# Refining a Nanobody Against Large Ribosomal Subunit Protein uL18

The target is large ribosomal subunit protein uL18 from Silvanigrellales, possibly a single domain of it, and the binder is a nanobody. Residues are numbered sequentially along each chain.

Target: MYRLINRKRIRQLRKMRFWRRRSSDLTKPRLCIFKSNRHIQAQVIDDVKGIVVACASSIEADMKSTGLRGKTMALKVGSLVAERAKNAGVSSVVFDRNGFTYHGRVQVLADSAREAGLQF

Starting binder: QVQLVESGGRLVQTGGSLRLSCAASGDTSSIFAMGWFRQAPGKEREFVAAILWKTGNTYYADSVAGRFTISRDNAKNTVALQMNSLKPEDTAIYYCAAIVLGKGPSFTVYWGQGTQVTVSS

Predicted structure:
């Protein structure tokens, strides 16, 4: 319990720091990460229009059927969200870690999206 | 189609080192990532390490981080797994894998036939 509470506070502070920096370029969509112990999702969000341009998630039926877990699932989610973003006309984004640290599954997802051609 | 051939598996003592190699041939232009998986007796196949083909970024399972290193050889169609500080629990058949992305969620994983690594106590 104590460790979980400290992590939520630290994550909230990182989220606030992101939004302070973001005010300089709101026209670029952001690649935003959502994760839990078992699942990971990425969204490309246009903050000016308030819409999700592209999304990929480990909970999609076709993704669940792969049997991929952990970092290998994050690799696939990252490549998929990049493909979907490019199909929607978005090739350049700002990476929003959503308060998570840049390592593990978050790092794999981001690097995979970049490998698939999304610029950030 | 991609063909993968592993080599280098053998018996080693605890604390020892071993280098596995995997050569890819065929339609290799579409490879997105290569990596290693392993399967111990009575267990499911598990991820060990991966390298992204274009950028060269590397990733490891927690159980091998700091001990194993994945790299590409100078011939771009070959990957290697340097395994240091080997433990008996590293005993498994090691499979090379190549990941080729299809459209949308689809992807293809090409597998090698496996190479046996045995770590004696």
């Amino acid at each position: 319990m104590y460790r979980l509470i400290n992590r939520k506070r630290i994550r909230q502070l990182r989220k606030m720091r992101f939004w302070r920096r973001r005010s300089s370029d709101l026209t670029k969509p952001r690649l935003c990460i959502f994760k839990s112990n078992r699942h990971i999702q990425a969204q490309v969000i246009d903050d000016v229009k308030g819409i999700v341009v592209a999304c990929a998630s480990s909970i999609e039926a076709d993704m669940k059927s792969t049997g991929l877990r952990g970092k290998t699932m994050a690799l696939k989610v990252g490549s998929l969200v990049a493909e979907r973003a490019k199909n929607a006309g978005v090739s350049s984004v700002v990476f929003d870690r959503n308060g998570f640290t840049y390592h593990g599954r978050v790092q794999v997802l981001a690097d995979s999206a970049r490998e698939a051609g999304l610029q950030f | 189609q991609v063909q993968l051939v592993e080599s280098g598996g053998r018996l080693v003592q605890t604390g020892g080192s071993l280098r596995l190699s995997c050569a890819a041939s065929g339609d290799t232009s579409s490879i997105f990532a290569m990596g290693w998986f392993r399967q111990a007796p009575g267990k499911e196949r598990e991820f060990v390490a991966a390298i992204l083909w274009k950028t060269g970024n590397t990733y490891y399972a927690d159980s091998v981080a700091g001990r194993f290193t994945i790299s590409r050889d100078n011939a771009k169609n070959t990957v290697a797994l340097q395994m240091n500080s080997l433990k008996p629990e590293d005993t498994a058949i090691y499979y090379c894998a190549a990941i080729v992305l299809g459209k949308g969620p689809s992807f293809t994983v090409y597998w090698g036939q496996g190479t046996q690594v045995t770590v004696s106590s």

Every structure and every binding outcome below was computed, not measured, and may be wrong.

## CDR1 and the Tip of CDR3

The first design changed the binder's Phe32 to Val, in CDR1. By the model, it was far less likely to bind than the starting design, which remained the incumbent, the best design so far. Phe32 had packed against the target's Leu75, Ser79, Ser112, Glu115 and Ala116. With Val there, the model settled on no trustworthy placement, so no new contacts can be described. Val is much smaller than Phe and has no ring, so it probably could not fill the same space.

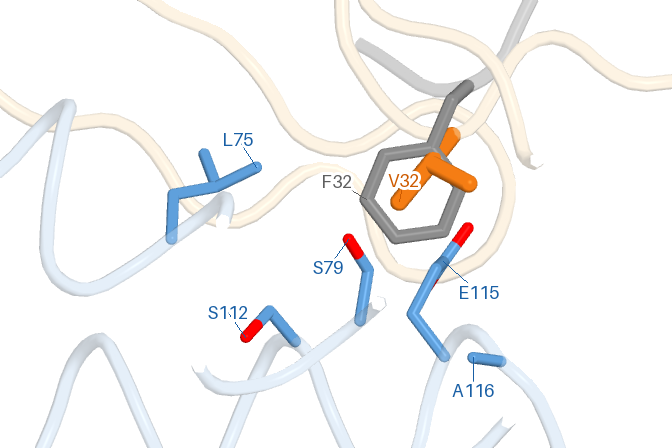
Phe32 to Val, with the old side chain in gray, the new one in orange and target residues Leu75, Ser79, Ser112, Glu115 and Ala116 in blue. Only one of the repeated predictions is pictured each time, with dashes for its possible hydrogen bonds; a bond that most other predictions lack is treated as absent in the text.

The next design changed Gly102 to Asn, in CDR3. It was about as good a predicted binder as the incumbent, which stayed in place. Gly102 had only come near the target's Glu83, and Asn102 made similarly slight approaches to Lys76 and Glu83. A position with so little contact probably has little to gain or lose from a modest polar side chain.

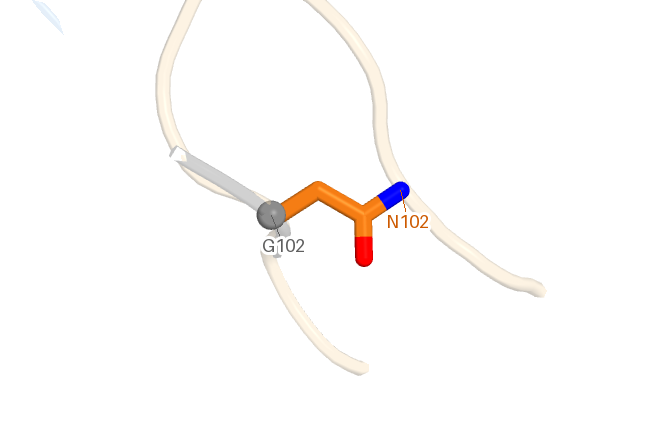
Gly102 to Asn, where no target residue is close enough to be drawn.

## CDR2: Positions 52 and 55

Another design changed Leu52 to His, in CDR2. The edit was predicted to weaken binding severely, and the incumbent was kept. Leu52 had packed against the target's Leu75, Asp111 and Glu115. The model found no dependable placement for the His52 version. A likely reason is that His is more polar than Leu and a poorer partner for the greasy side chain of Leu75.

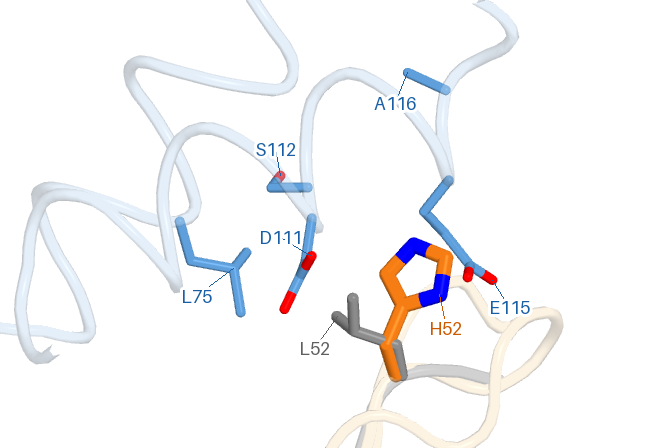
Leu52 to His, laid onto the earlier design's pose, with target residues Leu75, Asp111, Ser112, Glu115 and Ala116.

Two edits then came together: Thr55 to Arg in CDR2 and Gly102 to Lys in CDR3. The modelled interface improved, and this design became the incumbent. Thr55 had hydrogen-bonded to the target's Glu115 through both its backbone and its side chain. Arg55 kept the backbone bond and packed against Arg114 and Glu115. Lys102 only came near Lys76 and Glu83, while the binder's Pro105 lost its packing on Leu80. Arg's positive charge may suit the negative Glu115, although it also sits close to the like-charged Arg114. The two edits were not tested apart, so neither can claim the gain.

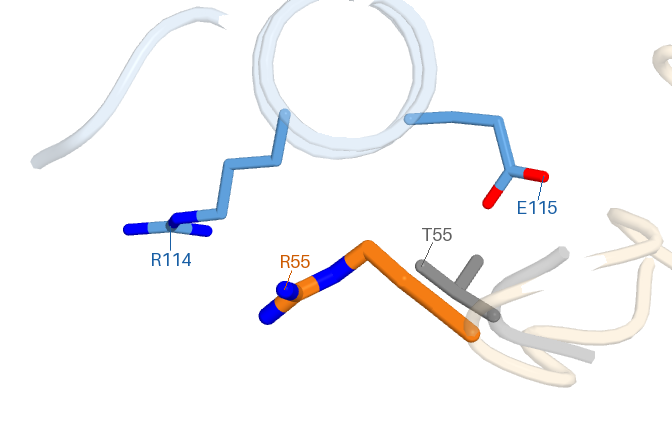
Thr55 to Arg, with target residues Arg114 and Glu115.

## CDR1 Again, and Phe107 in CDR3

The following design changed Phe32 to His. It was a better predicted binder, and it took over as the incumbent. His32 still packed against the target's Ser79, Ser112, Glu115 and Ala116, gave up Leu75, and added a hydrogen bond to Ser112. Elsewhere, the binder's Leu52 gained packing on Ser112, while three contacts disappeared: Asn57's packing on Asp111 and the backbone hydrogen bonds from Gly104 to Glu83 and from Ser106 to Lys76. His keeps an aromatic ring but can also hydrogen-bond, which plausibly suits a patch that includes serines and a glutamate.

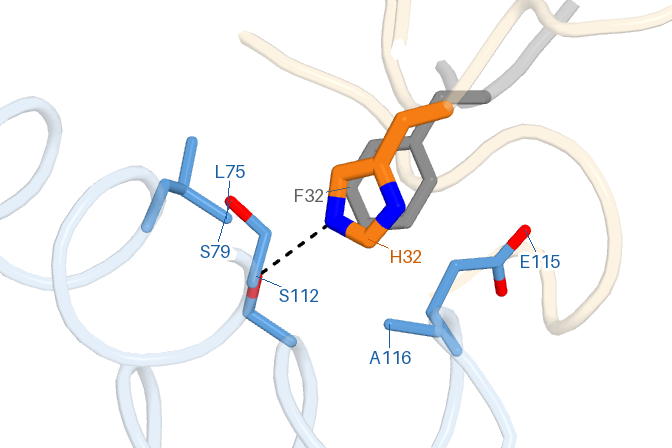
Phe32 to His, with target residues Leu75, Ser79, Ser112, Glu115 and Ala116.

Next came Phe107 to Leu, in CDR3. Predicted binding was about the same, so the incumbent stayed. In this incumbent, Phe107 packed against the target's Lys76 and Ser79, and Leu107 kept only Lys76. Leu is still hydrophobic, which may be why the lost contact cost so little here.

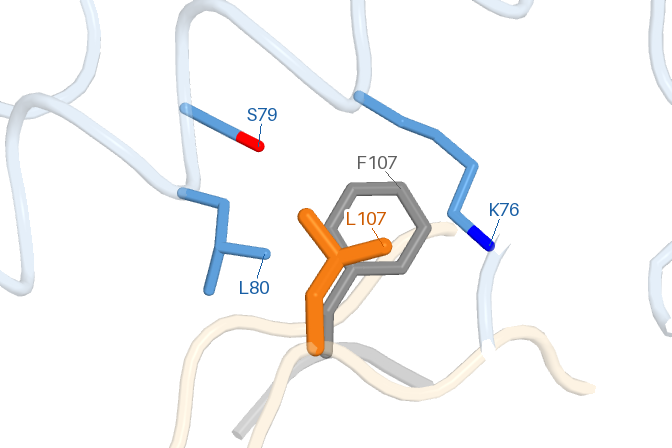
Phe107 to Leu, with target residues Lys76, Ser79 and Leu80.

## Position 52 in CDR2

The design after that paired Leu52 to Ala with Gly104 to His, the latter in CDR3. It was far less likely to bind, by the model, and the incumbent held. Leu52 had been packing against the target's Leu75, Asp111, Ser112 and Glu115, while Gly104 had no steady contact. The model offered no reliable placement for the pair. Ala is much smaller than Leu and probably left space unfilled, but His104 may have contributed too, and nothing here separates them.

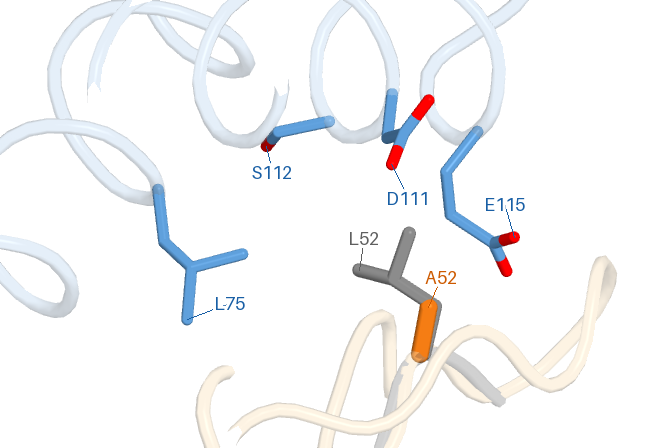
Leu52 to Ala, laid onto the earlier design's pose, with target residues Leu75, Asp111, Ser112 and Glu115.

A gentler change at the same place followed, Leu52 to Ile. It was predicted to impair binding, and the incumbent did not change. Ile52 kept its packing on the target's Leu75, Ser112 and Glu115 but lost Asp111. The side chain of the binder's Lys54 also lost its hydrogen bond to the backbone of Glu115. In return, Asn57 packed on Asp111 and Phe107 on Thr66. Ile has the same size and greasiness as Leu but a different shape, which may explain the lost contact.

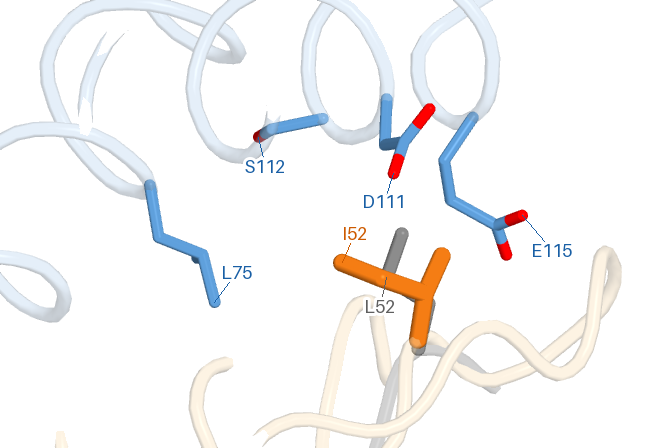
Leu52 to Ile, with target residues Leu75, Asp111, Ser112 and Glu115.

## The Far End of CDR3, with CDR1

Val109 to Asp, near the end of CDR3, was the next edit. The modelled interface improved greatly, and the design became the incumbent. Val109 had made no steady contact with the target, whereas Asp109 formed a salt bridge with Lys76. Around it, the binder's Asn57 packed on Asp111, Tyr60 made a backbone hydrogen bond to Lys71, and Ile99 packed on Lys76. The simplest reading is that a negative charge found a positive partner where there had been none.

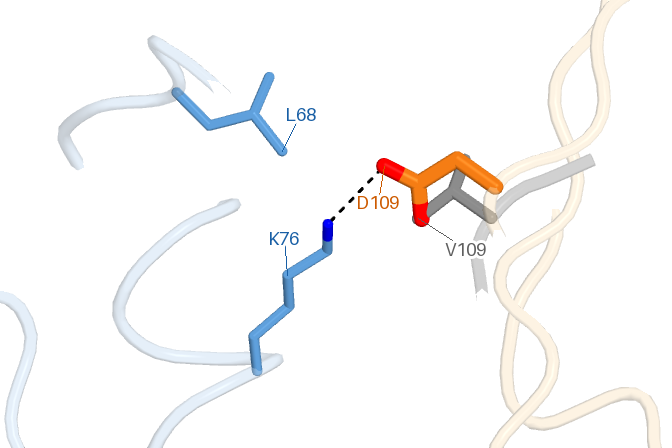
Val109 to Asp, with target residues Leu68 and Lys76.

A further design combined His32 to Ser in CDR1 with Phe107 to Tyr in CDR3. It was a far poorer predicted binder, and the incumbent was retained. His32 had packed against the target's Ser79, Ser112, Glu115 and Ala116 and hydrogen-bonded to Ser112, but Ser32 was left with one hydrogen bond, to Ser79. Tyr107 held on to Met63, Lys76 and Leu80 and lost only Ser79. The binder's Ala33, Asn57 and Leu101 also lost packing, on Leu75, Asp111 and Ser79 respectively. Ser is small and has no ring, so the loss of contact at position 32 may account for much of the drop, though the pair was not separated.

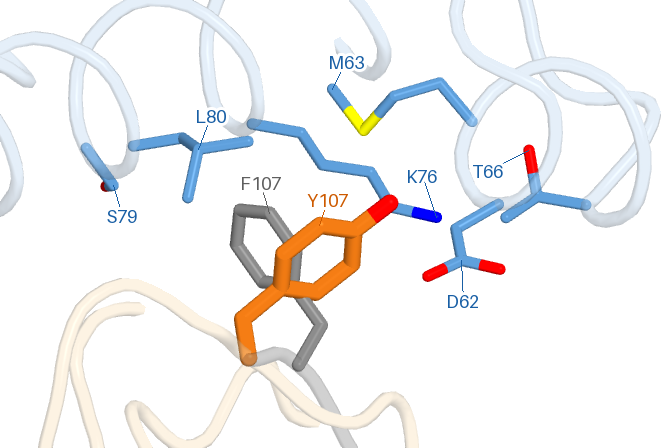
Phe107 to Tyr, with target residues Asp62, Met63, Thr66, Lys76, Ser79 and Leu80.

Position 109 then changed again, from Asp to Tyr. This was predicted to weaken binding by a large margin, leaving the incumbent as it was. The salt bridge to the target's Lys76 was gone, and Tyr109 packed on Leu68 instead. Asn57 gained a hydrogen bond to Asp111, but Ile99 lost its packing on Lys76, Pro105 on Glu83 and Phe107 on Leu80. Tyr is bulky and carries no negative charge, so it probably could not replace what Asp offered Lys76.

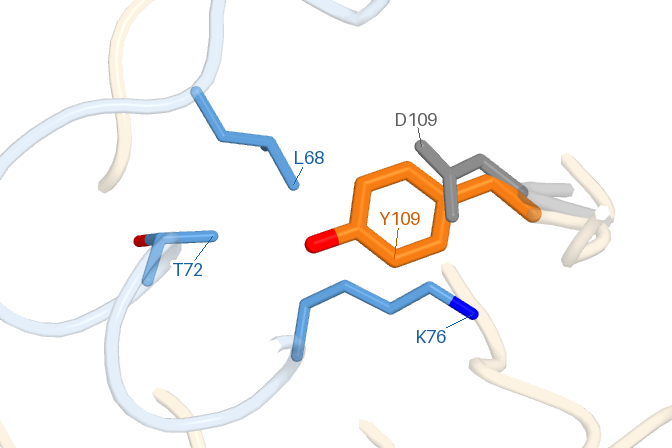
Asp109 to Tyr, with target residues Leu68, Thr72 and Lys76.

## CDR3 and CDR2 Side by Side

Two CDR3 edits came next, Ile99 to Tyr and Lys102 to Tyr. Together they made the design more likely to bind, by the model, and it became the incumbent. Ile99 had packed only on the target's Lys76. Tyr99 packed on Leu75, Lys76 and Ser79 and hydrogen-bonded to Ser79. Position 102 had no steady contact before or after. Phe107 exchanged its packing on Lys76 for Asp62 and Thr66, and Lys54's side chain lost its hydrogen bond to the backbone of Glu115. Tyr's larger, partly polar ring may suit this mixed surface. The contacts point to position 99, but the edits were never tested singly.

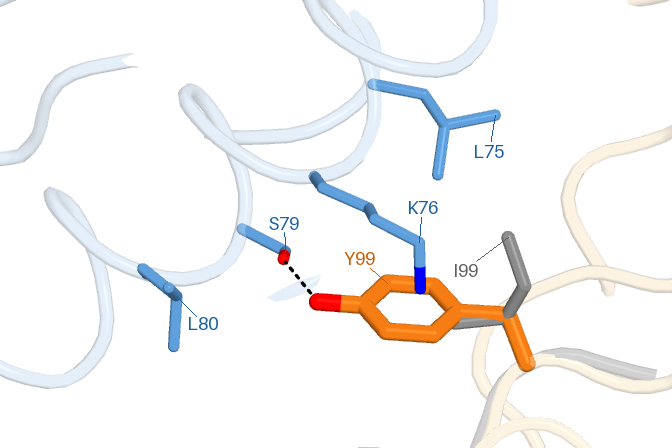
Ile99 to Tyr, with target residues Leu75, Lys76, Ser79 and Leu80.

Another pair was Lys54 to Tyr in CDR2 and Gly104 to Ser in CDR3. Predicted binding was essentially unchanged, and the incumbent stayed. Tyr54 kept both the backbone hydrogen bond to the target's Glu115 and the packing on it, and position 104 merely approached Asn87 either way. Trp53 gained a backbone hydrogen bond to Glu115, while Pro105 lost its packing on Arg84. With the main contacts preserved, little change is unsurprising.

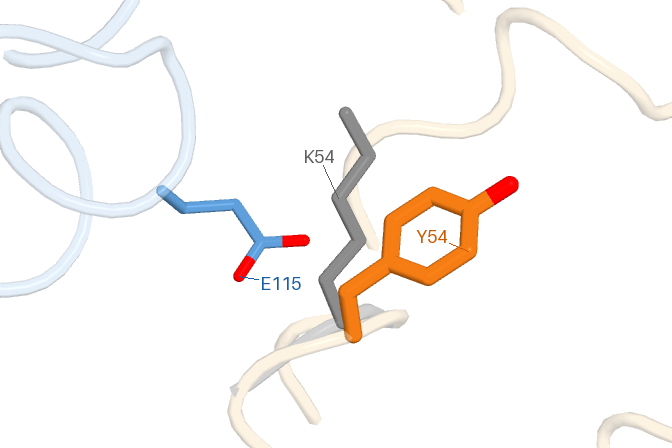
Lys54 to Tyr, with target residue Glu115.

The next design joined Leu52 to Val with Tyr59 to Arg, both in CDR2. The modelled interface deteriorated badly, and the incumbent was kept. Leu52 had packed on the target's Leu75, Asp111, Ser112 and Glu115; Tyr59 had packed on Val108 and Asp111 and hydrogen-bonded to Asp111. No credible placement emerged for the new pair. Arg might have been expected to attract the negative Asp111, so the earlier contacts do not fully explain the result, nor show which edit did the harm.

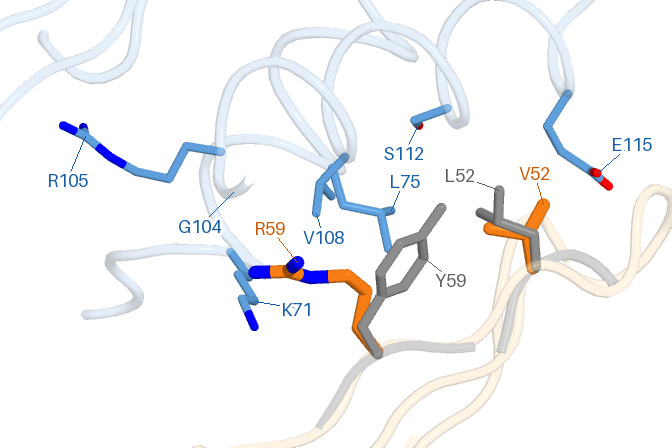
Leu52 to Val and Tyr59 to Arg, laid onto the earlier design's pose, with target residues including Lys71, Leu75, Val108, Ser112 and Glu115.

Leu52 to Phe was then joined with Phe107 to Leu. The result was a poorer predicted binder, and the incumbent remained. Phe52 kept all four of Leu52's target contacts. Leu107, however, packed on Lys76 and Ser79 in place of Asp62, Met63, Thr66 and Leu80. The binder's Ala33, Phe37 and Phe47 also lost packing on Leu75, Leu68 and Thr72. His32, Trp53 and Lys54 gained contacts with Ser112 or Glu115, evidently without making up the difference. The bulkier ring at 52 may have shifted its surroundings, but the smaller side chain at 107 could matter as much.

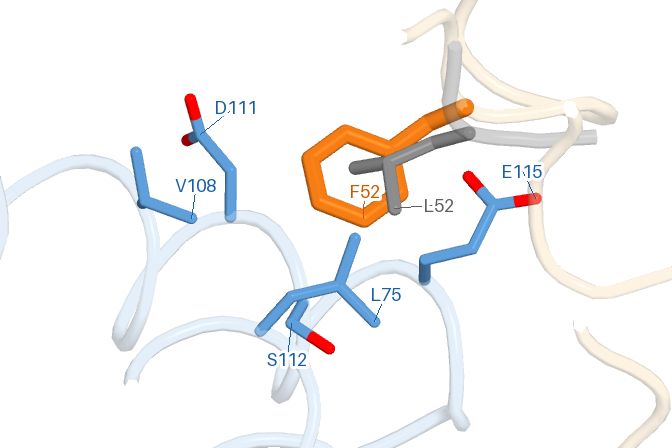
Leu52 to Phe, with target residues Leu75, Val108, Asp111, Ser112 and Glu115.

Leu52 to Ile was tried once more, now on the newer incumbent. This time predicted binding was about the same, so the incumbent stood. Ile52 again kept the target's Leu75, Ser112 and Glu115 and lost Asp111, while His32 gained a hydrogen bond to the backbone of Ser112. That gain may have offset the loss.

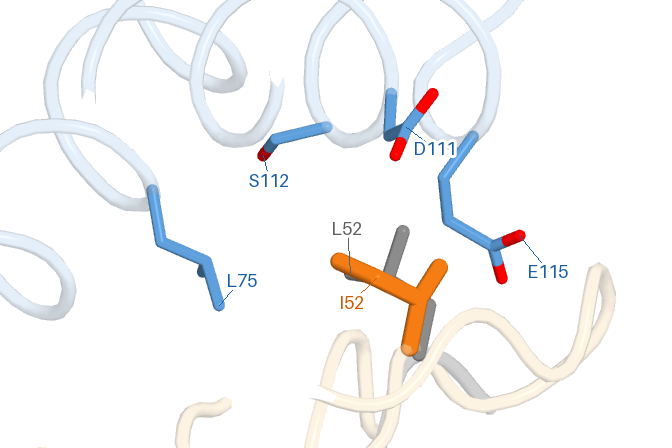
Leu52 to Ile on the later design, with target residues Leu75, Asp111, Ser112 and Glu115.

## The Best Design

The best design overall was the one that brought in Tyr99 and Tyr102. It also carried His32, Arg55 and Asp109, and it was a far better predicted binder than the starting design.

Best binder: QVQLVESGGRLVQTGGSLRLSCAASGDTSSIHAMGWFRQAPGKEREFVAAILWKRGNTYYADSVAGRFTISRDNAKNTVALQMNSLKPEDTAIYYCAAYVLYKGPSFTDYWGQGTQVTVSS

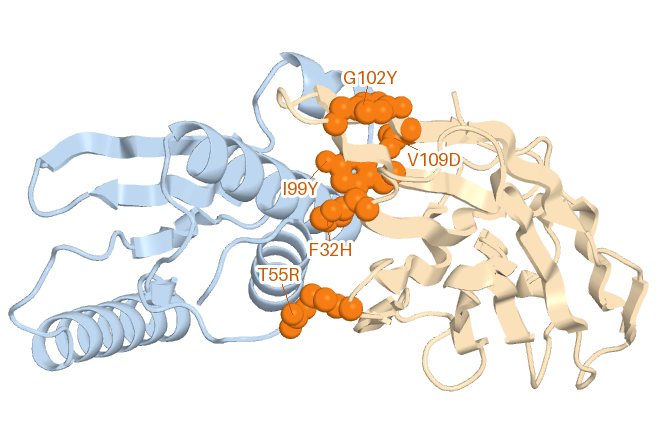
The whole complex, target in pale blue and binder in pale orange, with the side chains that differ from the start as orange spheres.

## What This Target Wants from a Binder

The predictions favored a negative charge at position 109, facing the target's Lys76. Asp there brought the largest gain, and replacing it with Tyr brought a large loss.

At position 32, they favored an aromatic ring that can also hydrogen-bond near Ser112. His beat Phe, and Val failed. Ser also fared badly, though only alongside another edit.

Position 52 favored a Leu-sized hydrophobic side chain over the target's Leu75. Ile was worse once and neutral once, and His failed. Ala, Val and Phe all did worse, but each came with a second edit.

Tyr99 and Arg55 both belonged to improved designs, with contacts around Ser79 and Glu115 respectively, yet each shared its trial with an edit at 102. Position 107 tolerated Leu once, so a hydrophobic side chain appears to be enough there, with Phe the safer choice. Tyr59 is best left alone, since its only replacement came in a failed pair.

Positions 54 and 102 looked more forgiving, as did 104 when given a small side chain. The predictions advise against shrinking the side chain at 32, placing a polar one at 52, or giving up the charge at 109.